Researcher: The site on ribonuclease VapC is a largely helical surface that mixes leucines and aromatic rings with charged side chains. How does a nanobody cover the greasy parts while accommodating the charges?

The target sequence is: MGEGFLIDTNILIYYLADAMPEEELPKVEEILRKSFNVSIITKIEFLGWKGHTLEGFEKSKELISFAHVIPLTDEIADIAIELRRKVKVKLPDAVIAATALRHNLTLVTKNVKDFEKIEGLRIYNPFEKVDKRC

The starting nanobody is: EVQLQASGGGLVQPGGSLRLSCAASGITGRLFSMSWYRQAPGKQREVVATISIFGFIKYQDSVEGRFTISRDMAKNTVYLQMNSLKPEDTAVYFCNAELYFGPESDYWGQGTQVTVSS

Predicted starting complex, target first:
């Protein structure tokens, strides 16, 4: 495990679209190189996007093959159950947060509002200065 | 237009070393990977080493420990350091670049000959 990060779906999409803030790009690339961990939810969301071309889907499959895909274990499910009993959080996000908590990983995500009320969860948002979501 | 320029091949004795380089120009968009392939006479082209978009590296089993792939992202250049060369490494070596997006996502350089003989 060591120092580690869990990558959310939107970060992958923004990186591949060359839409990351330029000043944060070196840090994001180091994270992706050193700590490419994803939840099984992220694999499903990324590969299950209906907008992929056939070529894009095949490249996305190869990209995910480089990741450590963390399965939804009973331990992670128990954490996700506890989270959904404590705070209003959608099931996919609860599983992602539980995965990060179980493995002591920092969640890399643009969607801070969805995760900010989760106790003990560390978050890195590469879009902090440019995030315009309200 | 994307162009790949490979260089550094040559003739070397067994146990020797060579360093290949491949510079990419005209790249638009996000590179998915850069790779070295080789093709011996009468054989199919095979992947030797790949360095991916996130810096993950993969080697063919027969070269792991002897060859090292690296890149300079500022120059869009990939290198292959080949040590402890064997006669079975003799081949034309090609570099390849693959873009993540776009209808033409797979580009090849000219080959460079590597010959290992006593």
């Amino acid at each position: 495990m060591g120092e580690g990060f869990l990558i959310d779906t939107n970060i992958l999409i923004y990186y591949l679209a060359d839409a990351m803030p330029e000043e944060e790009l070196p840090k994001v690339e180091e994270i992706l190189r050193k700590s490419f961990n994803v939840s099984i939810i992220t694999k499903i969301e990324f590969l299950g996007w209906k907008g992929h071309t056939l070529e894009g889907f095949e490249k996305s499959k190869e990209l995910i093959s480089f990741a450590h895909v963390i399965p939804l274990t009973d331990e992670i499910a128990d954490i996700a159950i506890e989270l959904r009993r404590k705070v209003k959080v959608k099931l996919p996000d609860a599983v992602i947060a539980a995965t990060a908590l179980r493995h002591n990983l920092t969640l890399v995500t643009k969607n801070v509002k969805d995760f900010e009320k989760i106790e003990g969860l560390r978050i890195y948002n590469p879009f902090e200065k440019v995030d315009k979501r309200c | 237009e994307v162009q790949l320029q490979a260089s550094g091949g040559g003739l070397v004795q067994p146990g020797g070393s060579l360093r290949l380089s491949c510079a990419a120009s005209g790249i638009t968009g996000r590179l998915f990977s850069m790779s070295w392939y080789r093709q011996a006479p009468g054989k199919q082209r095979e992947v030797v080493a790949t360095i991916s978009i996130f810096g993950f590296i993969k080697y063919q089993d027969s070269v792991e420990g002897r060859f090292t792939i690296s890149r300079d992202m500022a120059k869009n250049t990939v290198y292959l350091q080949m040590n402890s060369l064997k006669p079975e490494d003799t081949a034309v070596y090609f570099c390849n670049a693959e873009l993540y997006f776009g209808p033409e996502s797979d580009y090849w350089g000219q080959g460079t000959q590597v010959t290992v003989s006593s």

Modeller: All structures and binding effects here are computed predictions, not experimental findings. Numbering is sequential along each chain, with no antibody scheme. Each trial is compared with the template, the best design so far.

Researcher: What does G55D do in the binder's CDR2 loop?

Modeller: The modelled interface improves. Gly55 has no steady contact, whereas Asp55 forms a salt bridge with target Arg33, probably the source of the gain. Binder Ile53 also picks up target Phe66. The swap enters the template.

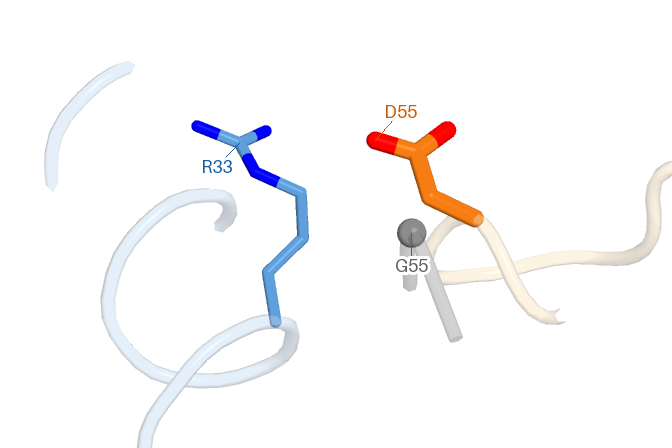
G55D beside Arg33, with the old side chain gray, the new one orange and target residues blue. The close-ups each come from a single predicted structure, whose polar contacts are dashed; only those that persist from model to model count as bonds in the text.

Researcher: What about R30K in CDR1 with S52F in CDR2?

Modeller: The pair is predicted to boost binding greatly, and both are kept. Lys30 retains target Tyr15 and Asp18 but gives up arginine's contacts with Leu16, Glu29 and the Tyr15 backbone. Phe52 covers target Glu62 as well as the Phe66 that serine touches, and binder Lys58 gains a salt bridge to Glu62. The ring's broader surface is a plausible cause, though this trial cannot separate the swaps.

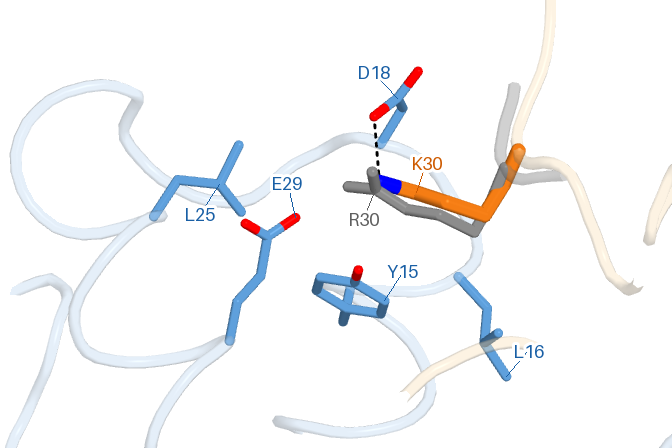
R30K with target Tyr15, Leu16, Asp18 and Glu29.

Researcher: And F54Y in CDR2 with E98D in CDR3?

Modeller: Computed binding goes down sharply. Tyr54 stays against target Tyr15, Leu32, Phe36 and Leu63 but loses Leu12, and its hydroxyl may lack a partner in this greasy patch. Asp98 turns glutamate's packing on target Lys59 into a salt bridge, yet sits near the like-charged Glu55. Either swap could be responsible.

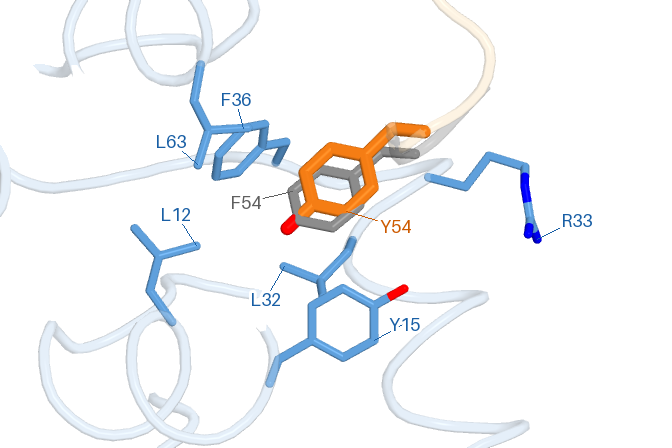
F54Y among target Leu12, Tyr15, Leu32, Phe36 and Leu63.

Researcher: Suppose F54Y comes with K30E instead?

Modeller: The modelled interface deteriorates severely, with no reliable placement from which to read new contacts. Glu30 would put a negative charge where lysine pairs with target Asp18, so repulsion is plausible, but Tyr54 remains a suspect too.

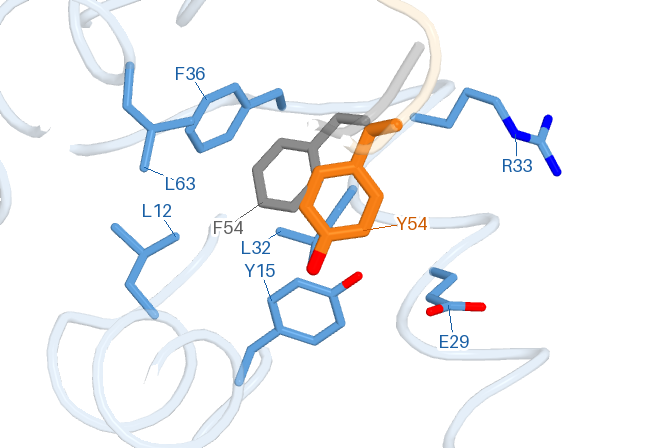
F54Y laid onto the earlier design's pose, with target Tyr15, Leu32, Phe36 and Leu63.

Researcher: How does S105Q in CDR3 fare?

Modeller: Computed binding is essentially unchanged, so the template stands. Serine's hydrogen bond to target Lys59 goes, and glutamine finds no lasting partner, while binder Lys30 adds packing on target Leu16 and Asp18. That hydrogen bond seems dispensable.

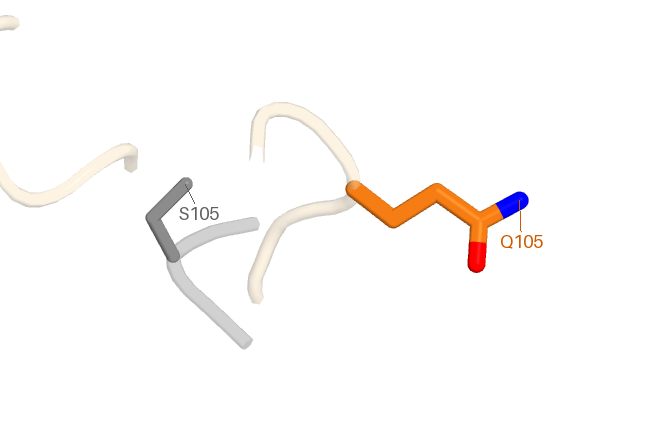
S105Q, with the old binder laid onto the new pose and no target residue close enough to draw.

Researcher: What happens with K30R plus P103D in CDR3?

Modeller: Predicted binding holds about level, and neither is kept. Arg30 regains target Leu16, Glu29 and the Tyr15 backbone, while neither Pro103 nor Asp103 engages the target steadily. Either positive side chain apparently serves at binder position 30.

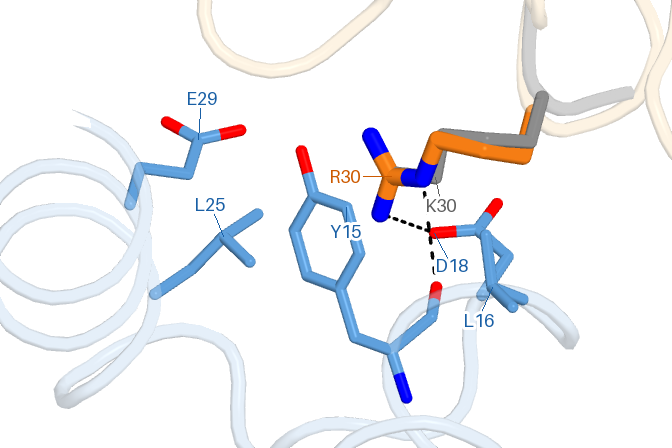
K30R with target Tyr15, Leu16, Asp18 and Glu29.

Researcher: And F32N in CDR1 with Y100A in CDR3?

Modeller: These are predicted to impair binding severely, and the complex has no dependable pose. In the template, Phe32 rests on target Lys59 and Glu62, while Tyr100 lies against Leu16 and Lys59 and hydrogen-bonds to Ser60. Losing both rings probably removes too much packing surface.

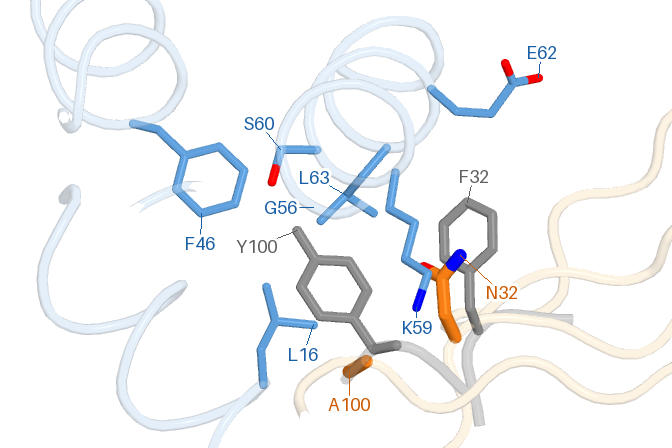
Y100A and F32N with target Leu16, Lys59, Ser60 and Glu62.

Researcher: What comes of F54W with F101Y in CDR3?

Modeller: Computed binding goes up, and both join the template. Trp54 loses target Leu12 but keeps Tyr15, Leu32, Phe36 and Leu63, adds Arg33 and hydrogen-bonds to Tyr15. An indole offers a broad greasy face with a hydrogen-bond donor, which may suit this patch. Tyr101 touches target Leu16 just as phenylalanine does, and binder Glu98 eases off target Lys59. Neither swap is tested alone.

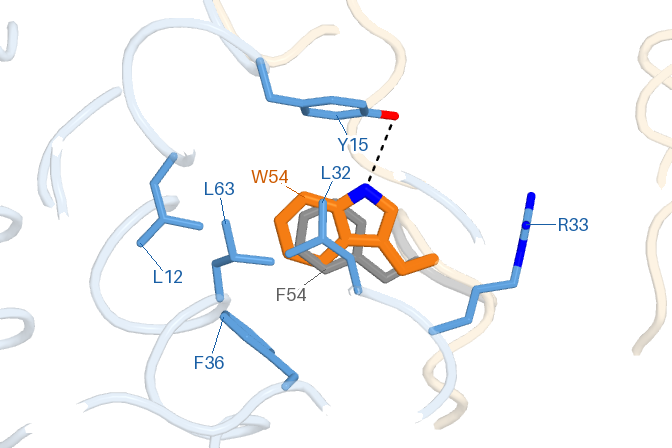
F54W among target Tyr15, Leu32, Arg33, Phe36 and Leu63.

Researcher: What about Y100Q with P103K?

Modeller: Together they are predicted to diminish binding greatly. Gln100 loses tyrosine's packing and its hydrogen bond to target Ser60. Both Gln100 and the previously unengaged position 103 make backbone hydrogen bonds with target Lys59, but the pose shifts, and binder Trp54 loses its bond to target Tyr15. The tyrosine may help hold the nanobody in position.

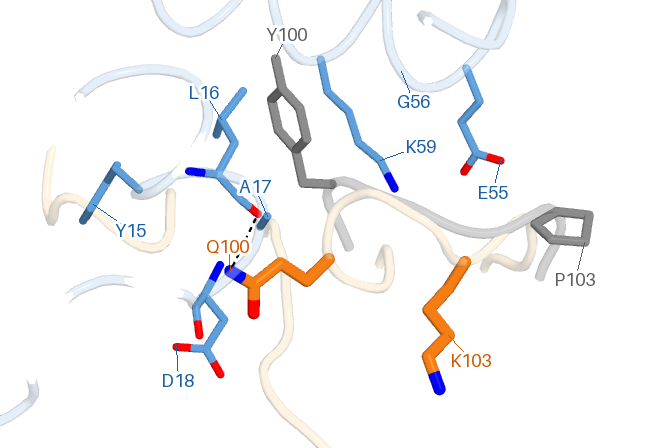
Y100Q and P103K with target Tyr15, Leu16, Glu55 and Lys59.

Researcher: And F56L in CDR2 with Y100I?

Modeller: The modelled interface deteriorates markedly. Leu56 keeps target Phe66 but loses Phe36. Ile100 makes a backbone hydrogen bond with target Lys59, without tyrosine's packing or its bond to Ser60. Hydrophobicity alone seems insufficient at one or both positions, perhaps because these side chains lack the rings' reach.

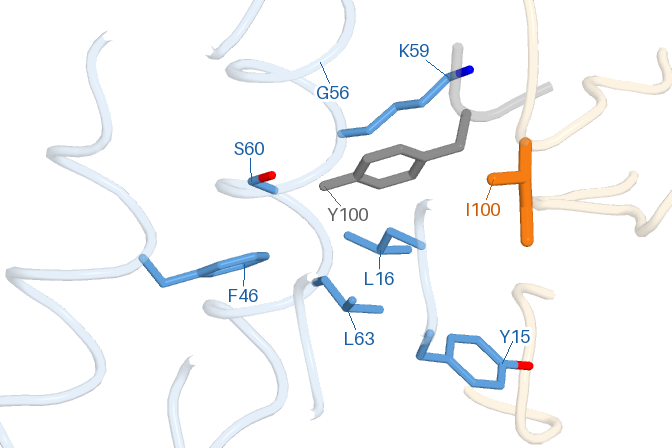
Y100I with target Leu16, Lys59, Ser60 and Leu63.

Researcher: How do D55N and Y100P fare?

Modeller: Computed binding goes down steeply. Neutral Asn55 gives up the salt bridge and only grazes target Arg33. Pro100 hardly reaches target Leu16 and Lys59, no longer bonds to Ser60, and may constrain the loop. Binder Phe32 also loses target Glu62. The blame cannot be divided.

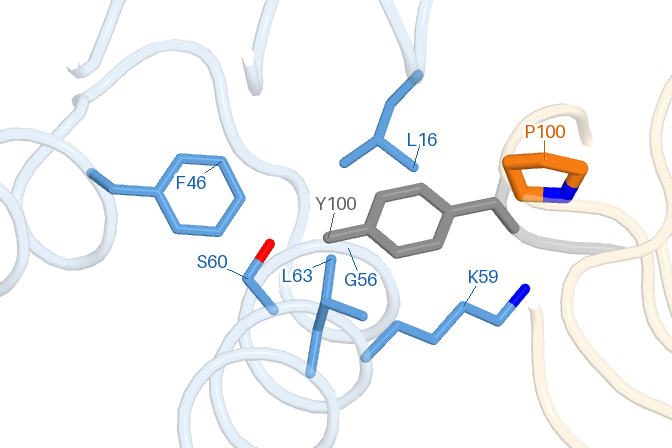
Y100P with target Leu16, Lys59, Ser60 and Leu63.

Researcher: What do G102K and S105N do in CDR3?

Modeller: The modelled interface is about as good as before, so the template stays. Lys102 merely brushes target Glu55 and Lys59, where glycine has no steady contact, and Asn105 drops serine's bond to Lys59. These positions look peripheral.

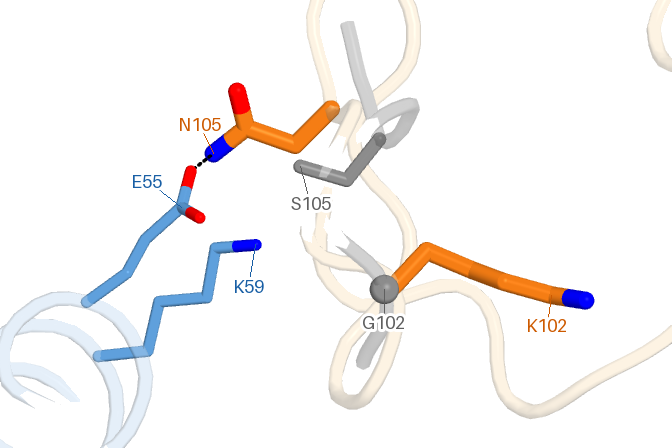
S105N and G102K with target Glu55 and Lys59.

Researcher: And F52Y with K58M, both in CDR2?

Modeller: They are predicted to impair binding. Tyr52 keeps phenylalanine's packing on target Glu62 and Phe66 and adds a hydrogen bond to Glu62. Met58 stays on Phe66 but cannot make lysine's salt bridge to Glu62. The new bond may be a poor trade for that charge pair.

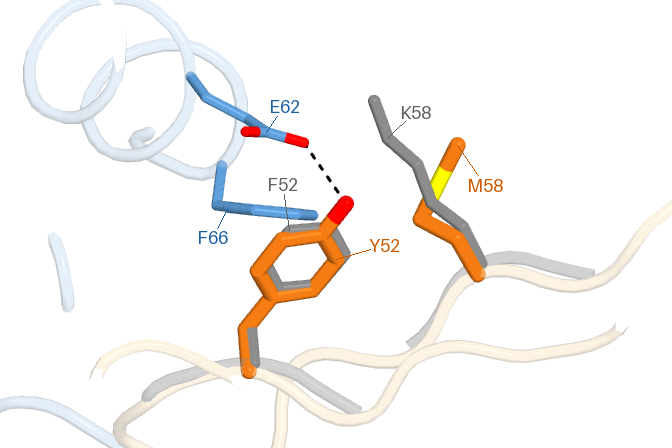
F52Y and K58M with target Glu62 and Phe66.

Researcher: What about F52V alone?

Modeller: Computed binding goes down. Valine still touches target Phe66 but no longer covers Glu62. This isolates position 52 and suggests that the ring's reach matters.

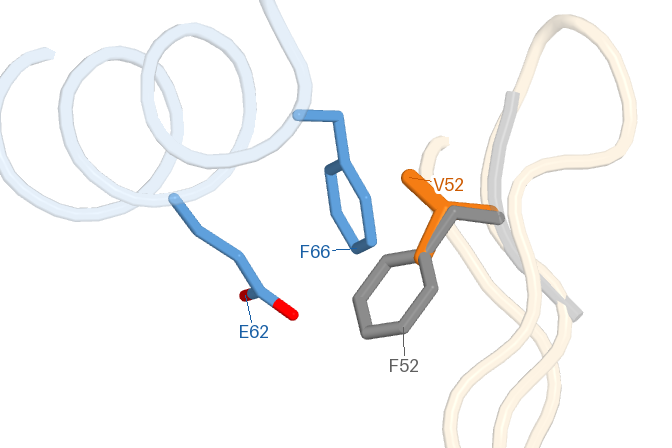
F52V with target Glu62 and Phe66.

Researcher: What follows from I53M and W54M in CDR2?

Modeller: This pair is predicted to diminish binding. Met53 trades isoleucine's contact with target Tyr15 for Leu16 and Leu63. Met54 touches the same residues as tryptophan but loses the hydrogen bond to Tyr15. That loss, or flexible chains replacing more rigid ones, may explain it.

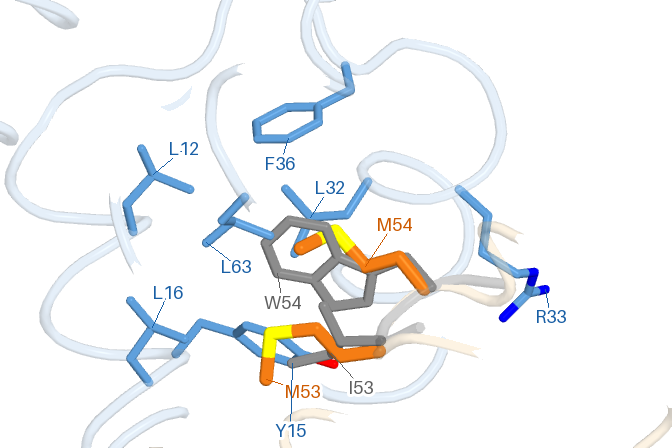
W54M and I53M with target Tyr15, Leu16, Leu32, Phe36 and Leu63.

Researcher: And F52H with E98Y?

Modeller: The modelled interface deteriorates substantially. His52 keeps target Glu62 and Phe66 and adds a hydrogen bond to Glu62. Tyr98 lies against target Glu55 and Lys59, where glutamate only skims Lys59. However, binder Leu99 and Ser105 lose their hydrogen bonds to Lys59, and binder Phe32 moves from target Glu62 to Leu63. The bulkier Tyr98 may disturb CDR3, though the more polar His52 could contribute.

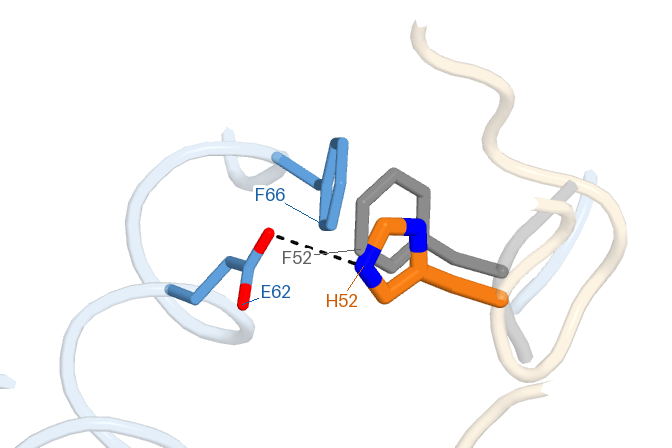
F52H with target Glu62 and Phe66.

Researcher: Which design comes out best overall?

Modeller: The template carrying R30K, S52F, F54W, G55D and F101Y. It is predicted to improve binding greatly over the start, and its interface is modelled with confidence.

Its sequence is: EVQLQASGGGLVQPGGSLRLSCAASGITGKLFSMSWYRQAPGKQREVVATIFIWDFIKYQDSVEGRFTISRDMAKNTVYLQMNSLKPEDTAVYFCNAELYYGPESDYWGQGTQVTVSS

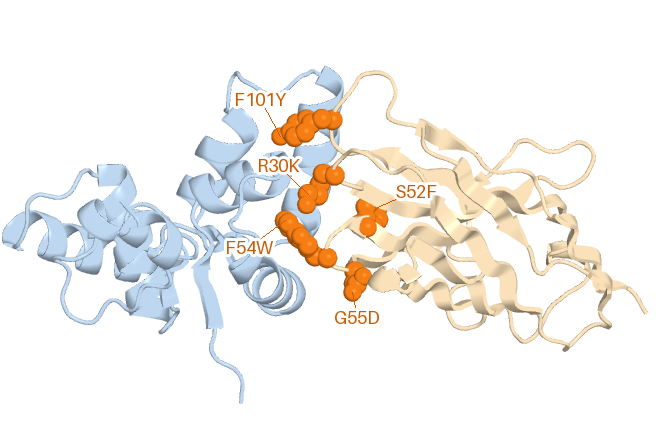
The whole final complex, with the target pale blue, the binder pale orange and side chains that differ from the start as orange spheres.

Researcher: So what does this target want from a binder?

Modeller: The predictions favor aromatic rings over its hydrophobic surface, with complementary charges around them. Binder Trp54 covers the patch around target Tyr15, Leu32, Phe36 and Leu63, while Phe52 and Phe56 meet target Phe66. Binder Phe32 and Tyr100 rest on target Lys59, with Tyr100 also reaching Leu16 and Ser60. For charges, they favor binder Asp55 opposite target Arg33, Lys58 opposite Glu62, and lysine or arginine at position 30 opposite Asp18. Binder positions 102 and 105 appear tolerant.

They argue against shrinking Phe52. On the less certain evidence of paired swaps, they also disfavor replacing binder Tyr100, putting tyrosine or methionine at 54, changing Glu98 to aspartate or tyrosine, and removing or reversing the paired charges. An extra hydrogen bond or salt bridge does not by itself ensure better predicted binding.